# Mutating an antibody Fv against Antitoxin

The target is Antitoxin: MNADDRIVIDAKILTGKPVIRGTRLAVEFVLDLLAQGWSEQQILEQYPGLTHEDILACLRYAAELLKSERVYPVGV

Starting Fv, numbered sequentially along each chain: VH: QVQLQESGAGLVKPSETLSLTCGVAGGSISGYRWSWIRQPPGKGLEWIGEILNARVTNYNPSLKSRVTISVDTSKSQFSLKLSSVTAADTAVYYCARSNFDDVASPDLDYWGQGTLVTVSS VL: DIQMTQSPSILSASVGDRVTITCRASQSIYSFLAWYQQKPGKAPTLVIYQATTLQSGVPSRFSGTESGTEFTLTISSLQPDDFATYYCQQIMPPYATFGQGTKLEIK

Co-folded model of the target and the binder:
Amino acid sequence: MNADDRIVIDAKILTGKPVIRGTRLAVEFVLDLLAQGWSEQQILEQYPGLTHEDILACLRYAAELLKSERVYPVGV
Amino acid sequence: QVQLQESGAGLVKPSETLSLTCGVAGGSISGYRWSWIRQPPGKGLEWIGEILNARVTNYNPSLKSRVTISVDTSKSQFSLKLSSVTAADTAVYYCARSNFDDVASPDLDYWGQGTLVTVSS
Amino acid sequence: DIQMTQSPSILSASVGDRVTITCRASQSIYSFLAWYQQKPGKAPTLVIYQATTLQSGVPSRFSGTESGTEFTLTISSLQPDDFATYYCQQIMPPYATFGQGTKLEIK
């Protein structure tokens, strides 16, 4: 089963931004909390309906996007 | 349908502790965010703080040293204590529940009617 | 922490007018912004959550927008029932902050 089952895109939710299934929490928001130095424990305390697996799904979603990107250095 | 009702003393002396209780009917208390908000007469709304999962508290930084919010799950109640009150703490006090469906935003979709608390000698 | 600047403080308008109320956040709050309506002597009621989503039972003449740190509440054709005080609230945990309020009164 693909981890993407936890991440959904619905045009009616946040204008189609990727969100955690059953929520209106954007993947980008969860990733930004982590980037600001929030621990998983801090996120789960403030959003008690989320699970460890939901946070991992956000990270996998971003990792999959990076793997599909084509980025070439400008100049040499 | 969830219903909230504030109760407590309407008059508190300066330097004493303001104590209010919010009774919760028609829903579980442990699965939501429960908030206290106040409004001085003729003025705007001020968020006091919240409790979620009957355990985690978040308080307005300007009030944090004087505020305690707690839950009594057996009575389906949550409460506010605000210590060392002054006339500036005179306000209508509201309890509220967030529109929280496990992971939804903490917007406030159910409010009590509010109760006026006056701080006066 | 996060400050919410709401404008105008008072807005005079007539039935049928289009009105817009603005809130600006001092930093990014993503879409964690709610709008409330309060009538005299009553508790506030939720109008819009997550910046743009209408609460159930709210008339479609209400709408919300967001652009960066600027958020608006618009009433497309003002009705008598809409004269009230409106508050925005940023609700990004662990803290919440209300704007100062906008009194929408009959002209």

Every structure and binding outcome here comes from computation rather than measurement.

## Heavy-chain N58T and V103I, light-chain F32D and P94V

Combining heavy-chain N58T and V103I with light-chain F32D and P94V is predicted to be very unfavorable for binding. No reliable pose emerges, so only the old contacts offer clues. Heavy-chain N58 hydrogen-bonds to target Q46, and light-chain F32 rests on target L25 and F29, a hydrophobic patch where a charged aspartate probably fits poorly. The starting design remains the reference, the best design so far.

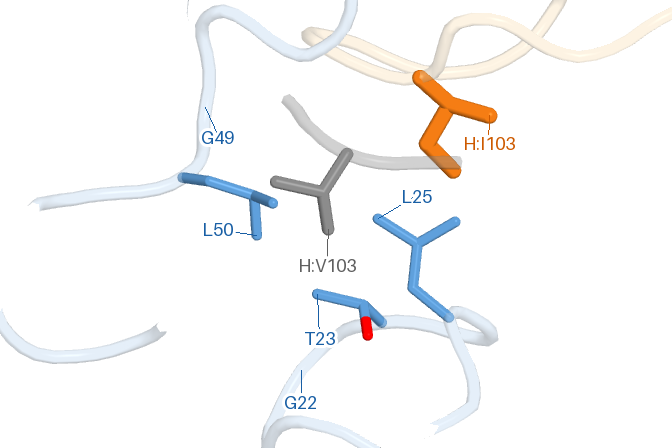
Heavy-chain V103I laid onto the reference pose, with the old side chain gray, the new one orange, and target T23, L25, G49 and L50 blue. Dashes in these pictures mark polar contacts in a single prediction; the text goes by what most predictions agree on, which may be fewer bonds.

## Heavy-chain R33F

Here heavy-chain R33F sharply lowers predicted binding. Arginine hydrogen-bonds to the backbone of target Q46, and the phenylalanine side chain has no donor to replace it. The variant cannot be placed with confidence, but this single change suggests that the bond is an anchor. R33 stays.

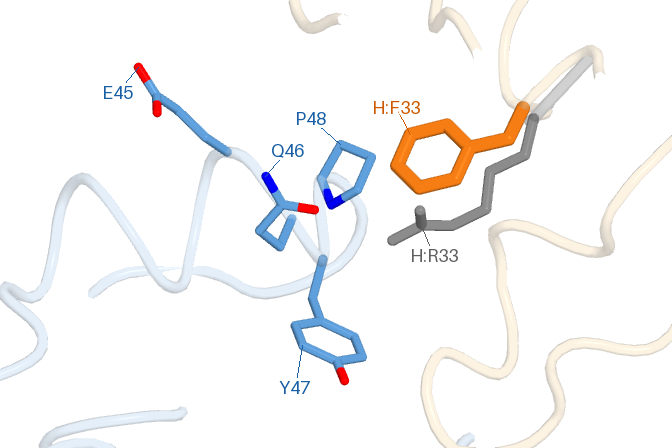
Heavy-chain R33F laid onto the reference pose, near target E45, Q46, Y47 and P48.

## Light-chain F32L

Put simply, light-chain F32L is predicted to make this binder stick more tightly. Leucine gives up target L25 but keeps target F29. Meanwhile, light-chain Y30 gains contact with target E28, and light-chain P93 with target F29 and W38. A smaller side chain that is still hydrophobic may let its neighbors settle closer. This variant becomes the reference.

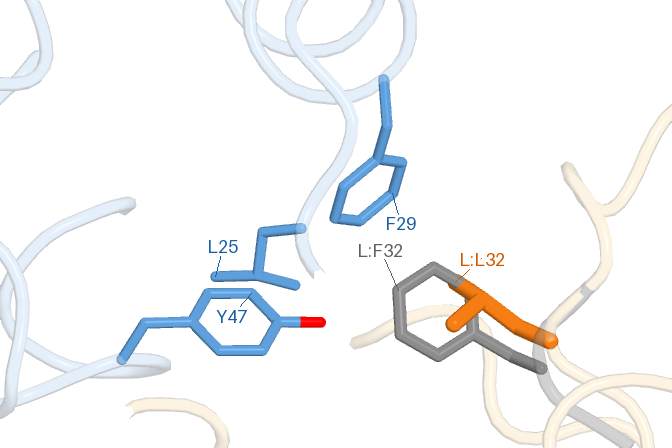
Light-chain F32L beside target L25, F29 and Y47.

## Heavy-chain A54S and N99P, light-chain Q50D and I91L

There is reason to expect that heavy-chain A54S and N99P with light-chain Q50D and I91L make binding weaker. Light-chain Q50 packs against target R24 and hydrogen-bonds to both its backbone and its side chain; aspartate trades these for a salt bridge. Heavy-chain L52 also loses target P48. The other three mutated positions make no lasting target contact, though they could alter loop shape. The reference is unchanged.

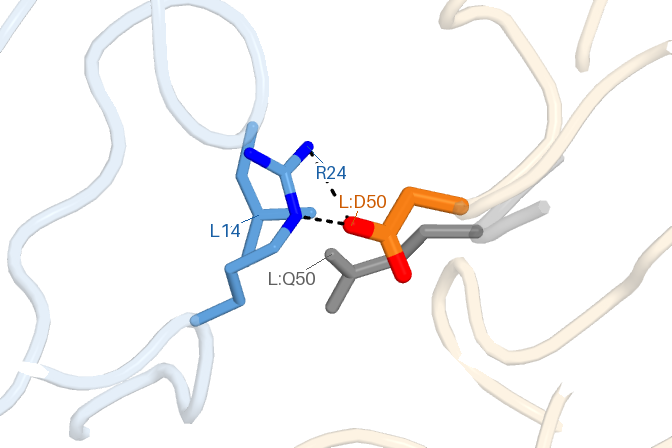
Light-chain Q50D beside target L14 and R24.

## Light-chain Y30W, Y49E, T53L and P94S

When introduced together, light-chain Y30W, Y49E, T53L and P94S impair modelled binding. Light-chain W30 covers the same residues as tyrosine but lacks its hydrogen bond to target D32. At target R24, light-chain E49 loses contact and L53 offers packing in place of a hydrogen bond. Light-chain S94 leaves target W38 for a backbone hydrogen bond to target Q46. The losses seem to outweigh the gains, and the set is dropped.

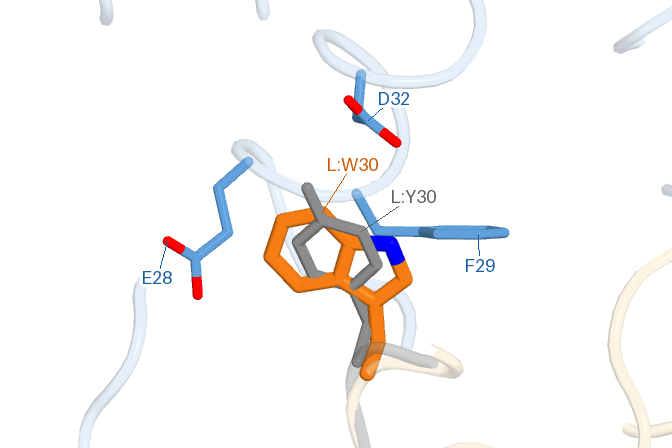
Light-chain Y30W beside target E28, F29 and D32.

## Heavy-chain F100L

Heavy-chain F100L is predicted to be roughly neutral for binding. Phenylalanine lies against target P48, whereas leucine finds no steady partner. The contact appears dispensable, perhaps because heavy-chain L52 and N53 also cover that proline. The reference keeps F100.

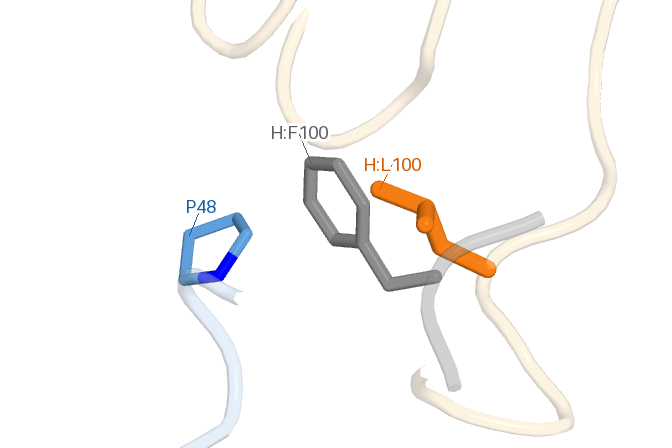
Heavy-chain F100L near target P48.

## Heavy-chain V56T and V103K, light-chain L32F and Q50D

Here heavy-chain V56T and V103K with light-chain L32F and Q50D lower computed binding. Light-chain F32 regains target L25, but the extra packing by light-chain Y30 and P93 disappears. Light-chain D50 again exchanges hydrogen bonds to target R24 for a salt bridge. Heavy-chain T56 only grazes target E45, where valine packed, and heavy-chain K103 hardly reaches target R24. None is carried forward.

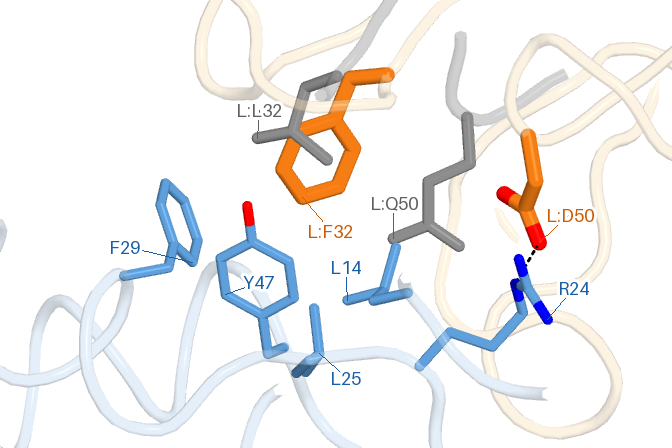
Light-chain Q50D and L32F with target L14, R24, L25 and F29.

## Heavy-chain L52T and D102H, light-chain Y30F and Y49D

In the prediction, heavy-chain L52T and D102H with light-chain Y30F and Y49D make the binder stick far less tightly. New contacts do form: heavy-chain H102 packs against target T23 and G49, and light-chain D49 pairs with the charge of target R24. However, heavy-chain T52 loses target P48, light-chain P93 loses target Q46, and light-chain F30 lacks the hydroxyl that bonded to target D32. The added contacts apparently cannot compensate, and the reference stands.

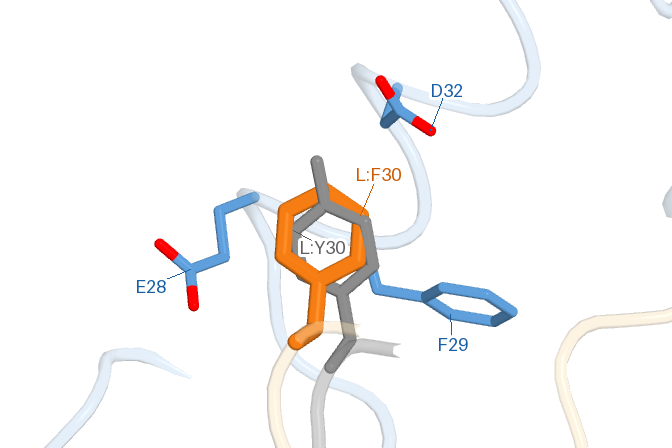
Light-chain Y30F beside target E28, F29 and D32.

## Heavy-chain R33L and L52N, light-chain S31N and Y49H

Heavy-chain R33L and L52N with light-chain S31N and Y49H are expected to make binding much weaker. The pose is too uncertain to read. Losing the bond from heavy-chain R33 to the target Q46 backbone is a plausible cause, as with R33F, and a polar residue at heavy-chain position 52 may suit target P48 poorly. All four are discarded.

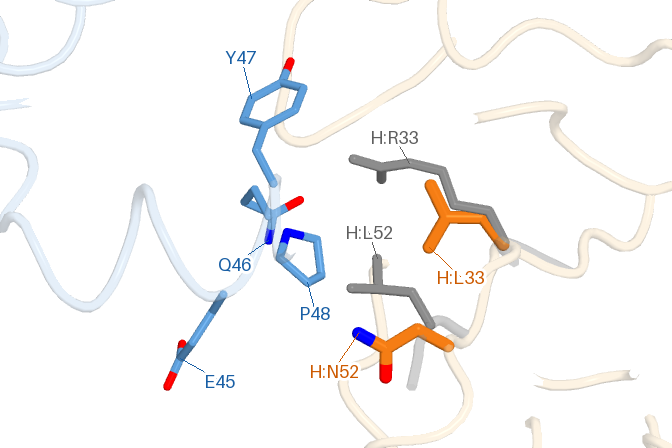
Heavy-chain L52N and R33L laid onto the reference pose, near target Q46 and P48.

## Heavy-chain F100L and V103P, light-chain P93L and A96M

When introduced into this binder, heavy-chain F100L and V103P with light-chain P93L and A96M impair predicted binding. Light-chain P93 touches target F29, W38, Q46 and Y47, while leucine reaches only the last two. Heavy-chain N53 and light-chain Q50 also lose contacts, although heavy-chain R55 gains a salt bridge to target E45. Since F100L alone is about neutral, suspicion falls on the other mutations or the combination. The reference is retained.

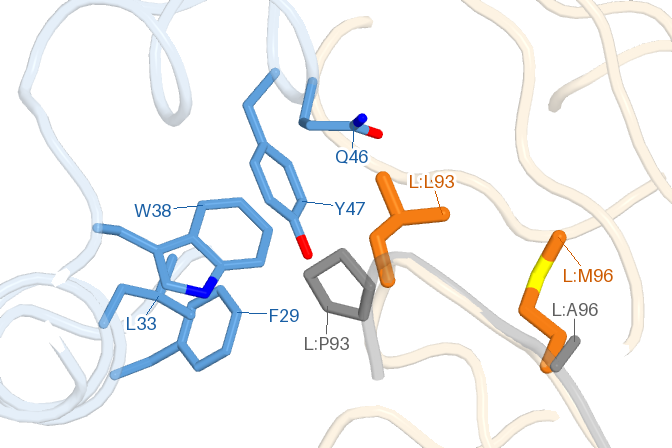
Light-chain P93L and A96M with target F29, W38, Q46 and Y47.

## Light-chain P93I

Light-chain P93I is unfavorable for modelled binding. Like leucine, isoleucine keeps target Q46 and Y47 but loses target F29 and W38. Hydrophobicity alone therefore seems insufficient. Proline's compact ring often nests well against aromatic side chains, and its restricted backbone may hold CDR-L3 in shape. P93 stays.

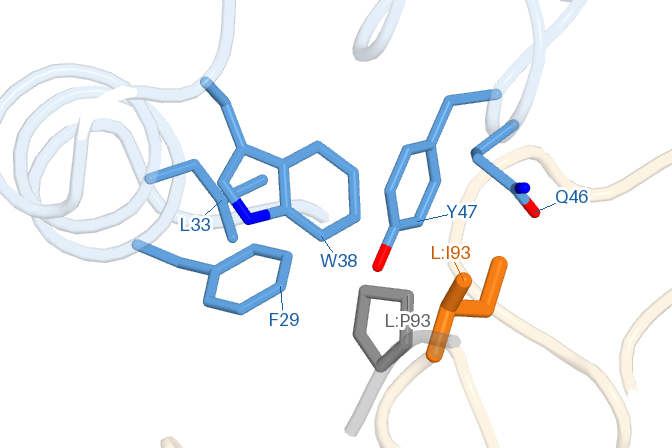
Light-chain P93I with target F29, W38, Q46 and Y47.

## Heavy-chain L52I and N53I, light-chain S31G and P94K

Here heavy-chain L52I and N53I with light-chain S31G and P94K raise predicted binding. Both isoleucines lie against target P48, and heavy-chain I52 adds target Q46. Light-chain K94 keeps target W38 and also reaches Q46, while light-chain G31 remains peripheral. Broader nonpolar packing may outweigh the loss of one hydrogen bond from light-chain Q50 to target R24, but no single mutation can be credited. All four enter the new reference.

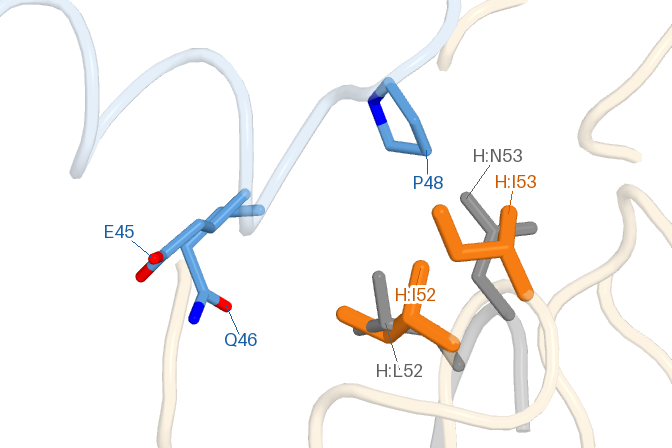
Heavy-chain L52I and N53I beside target E45, Q46 and P48.

## Heavy-chain R55E

Put simply, heavy-chain R55E is predicted to leave the binder sticking about as before. Arginine only brushes target E45, and glutamate makes no persistent contact. Tolerance of a full charge reversal suggests a position at the rim of the interface. The reference keeps R55.

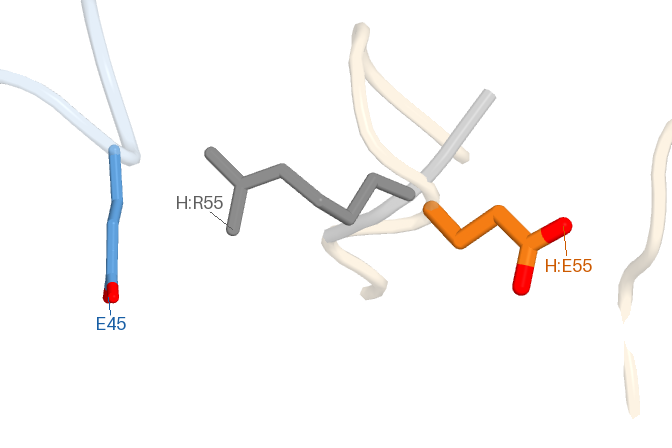
Heavy-chain R55E near target E45.

## Light-chain L32F

There is reason to expect that light-chain L32F makes binding weaker. Phenylalanine adds target L25 to its contact with target F29, and heavy-chain V103 gains target G49, yet light-chain Y49 and T53 stop packing against target R24. Once again the larger ring comes with losses elsewhere, so it may shift how the light chain sits. L32 stays.

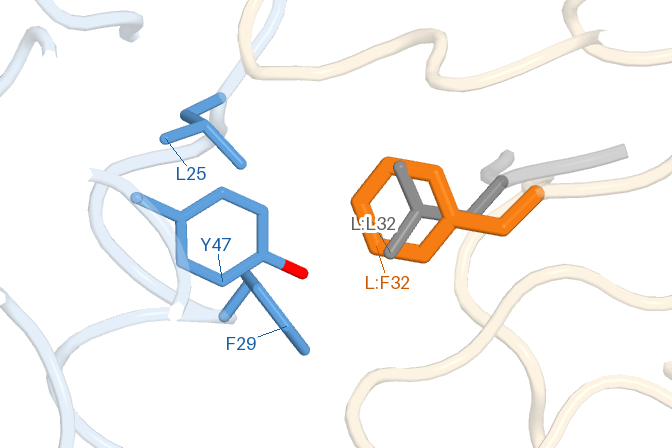
Light-chain L32F beside target L25, F29 and Y47.

## Heavy-chain A104S

When introduced into this binder, heavy-chain A104S has essentially no effect on computed binding. Alanine contacts target T23 and L25, whereas serine merely skims target G22. As with heavy-chain F100, this piece of CDR-H3 packing seems to contribute little. The mutation is not kept.

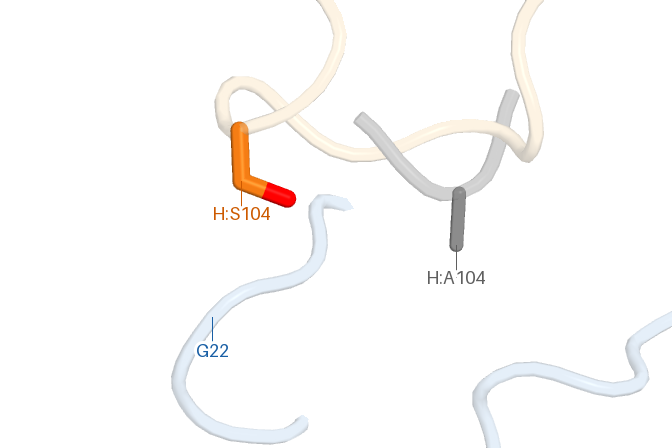
Heavy-chain A104S near target G22, with the old binder laid onto the new pose.

## Heavy-chain R33K, N58L and F100Y, light-chain Y30N

Heavy-chain R33K, N58L and F100Y with light-chain Y30N are predicted to be strongly unfavorable for binding. The binder adopts a different pose, in which heavy-chain Y100 packs broadly and hydrogen-bonds to the backbone of target Y47 and P48. Heavy-chain positions 33 and 58 both lose their bonds to target Q46, and light-chain N30 has no steady contact. Keeping a positive charge at heavy-chain position 33 does not preserve its bond in this combination. The reference stands.

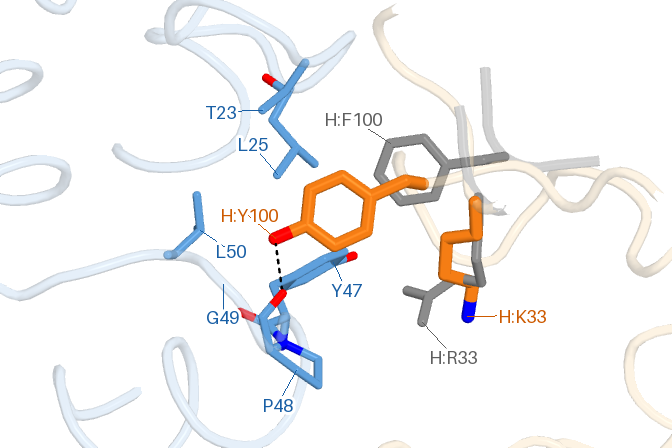
Heavy-chain F100Y and R33K near target T23, L25, Y47 and P48, with the old binder laid onto the new pose.

## Light-chain T53P

Here light-chain T53P raises modelled binding. Proline loses threonine's hydrogen bond to target R24 but still packs against it, while light-chain T52 and the backbone of light-chain Q50 gain hydrogen bonds to that arginine. Proline may set CDR-L2 in a shape that positions these neighbors better. Heavy-chain V103 gains target G49, although heavy-chain A104 and light-chain Y49 and K94 each lose some packing. This variant becomes the reference.

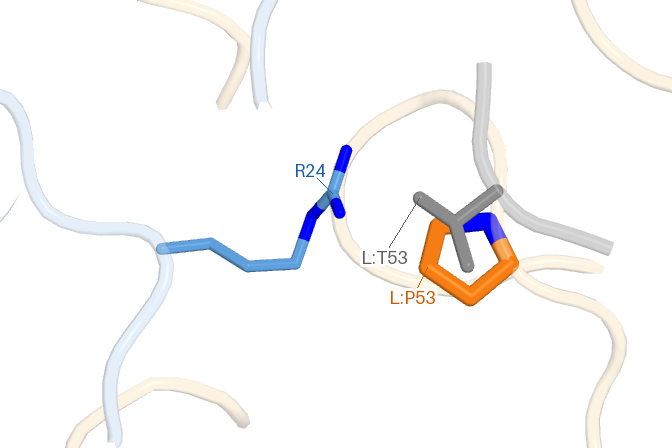
Light-chain T53P beside target R24.

## Heavy-chain R33S, V103I and A104K, light-chain Y30L

Heavy-chain R33S, V103I and A104K with light-chain Y30L are expected to make the binder stick much less tightly. There is no trustworthy pose to inspect. Serine is probably too short to reach the target Q46 backbone, and the leucine side chain cannot hydrogen-bond to target D32. The two larger CDR-H3 residues may contribute as well. The reference is unchanged.

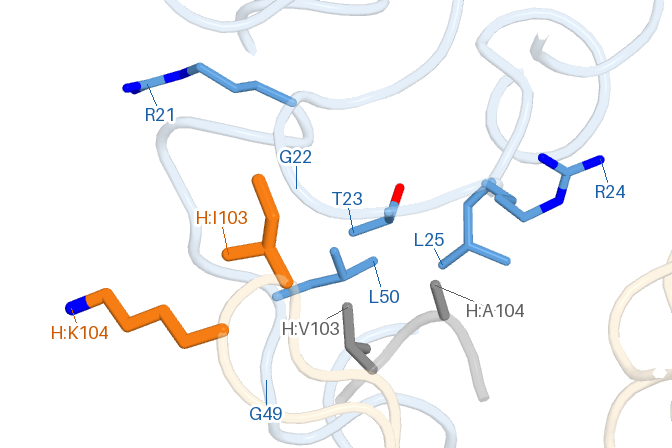
Heavy-chain V103I and A104K laid onto the reference pose, near target T23, R24, L25, G49 and L50.

## The resulting design and what the target wants

The best design overall carries heavy-chain L52I and N53I with light-chain S31G, F32L, T53P and P94K. It is predicted to bind far better than the start, with a confidently modelled interface.

Final sequence: VH: QVQLQESGAGLVKPSETLSLTCGVAGGSISGYRWSWIRQPPGKGLEWIGEIIIARVTNYNPSLKSRVTISVDTSKSQFSLKLSSVTAADTAVYYCARSNFDDVASPDLDYWGQGTLVTVSS VL: DIQMTQSPSILSASVGDRVTITCRASQSIYGLLAWYQQKPGKAPTLVIYQATPLQSGVPSRFSGTESGTEFTLTISSLQPDDFATYYCQQIMPKYATFGQGTKLEIK

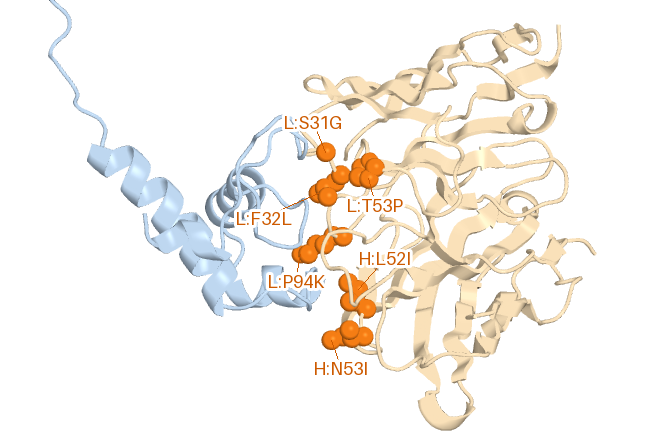
The whole final complex, with the target pale blue, the binder pale orange and side chains that differ from the start as orange spheres.

Around target Q46 and P48, the predictions favor hydrogen bonds flanked by nonpolar packing. Heavy-chain R33 bonds to the target Q46 backbone, and every variant replacing it fares far worse. Heavy-chain N58 bonds to the same glutamine, while heavy-chain I52 and I53 cover the proline and V56 lies against target E45. The evidence for these four comes only from combined mutations.

At the target's aromatic patch of F29, W38 and Y47, the predictions favor compact side chains: leucine over phenylalanine at light-chain position 32, and proline over isoleucine at position 93. Light-chain M92 and K94 complete the packing. Nearby, tyrosine appears preferred at light-chain position 30, where none of the replacements shows its hydrogen bond to target D32.

At target R24, the predictions favor neutral hydrogen-bond partners, light-chain Q50 and T52, supported by P53. Variants that form a salt bridge there all fare worse, although each carries other mutations too.

Heavy-chain R55, F100 and A104 tolerate the single substitutions tried. The changes to avoid are those that remove the bonds to target Q46 or D32, add bulk beside target F29, or gain a local contact at the expense of neighboring ones.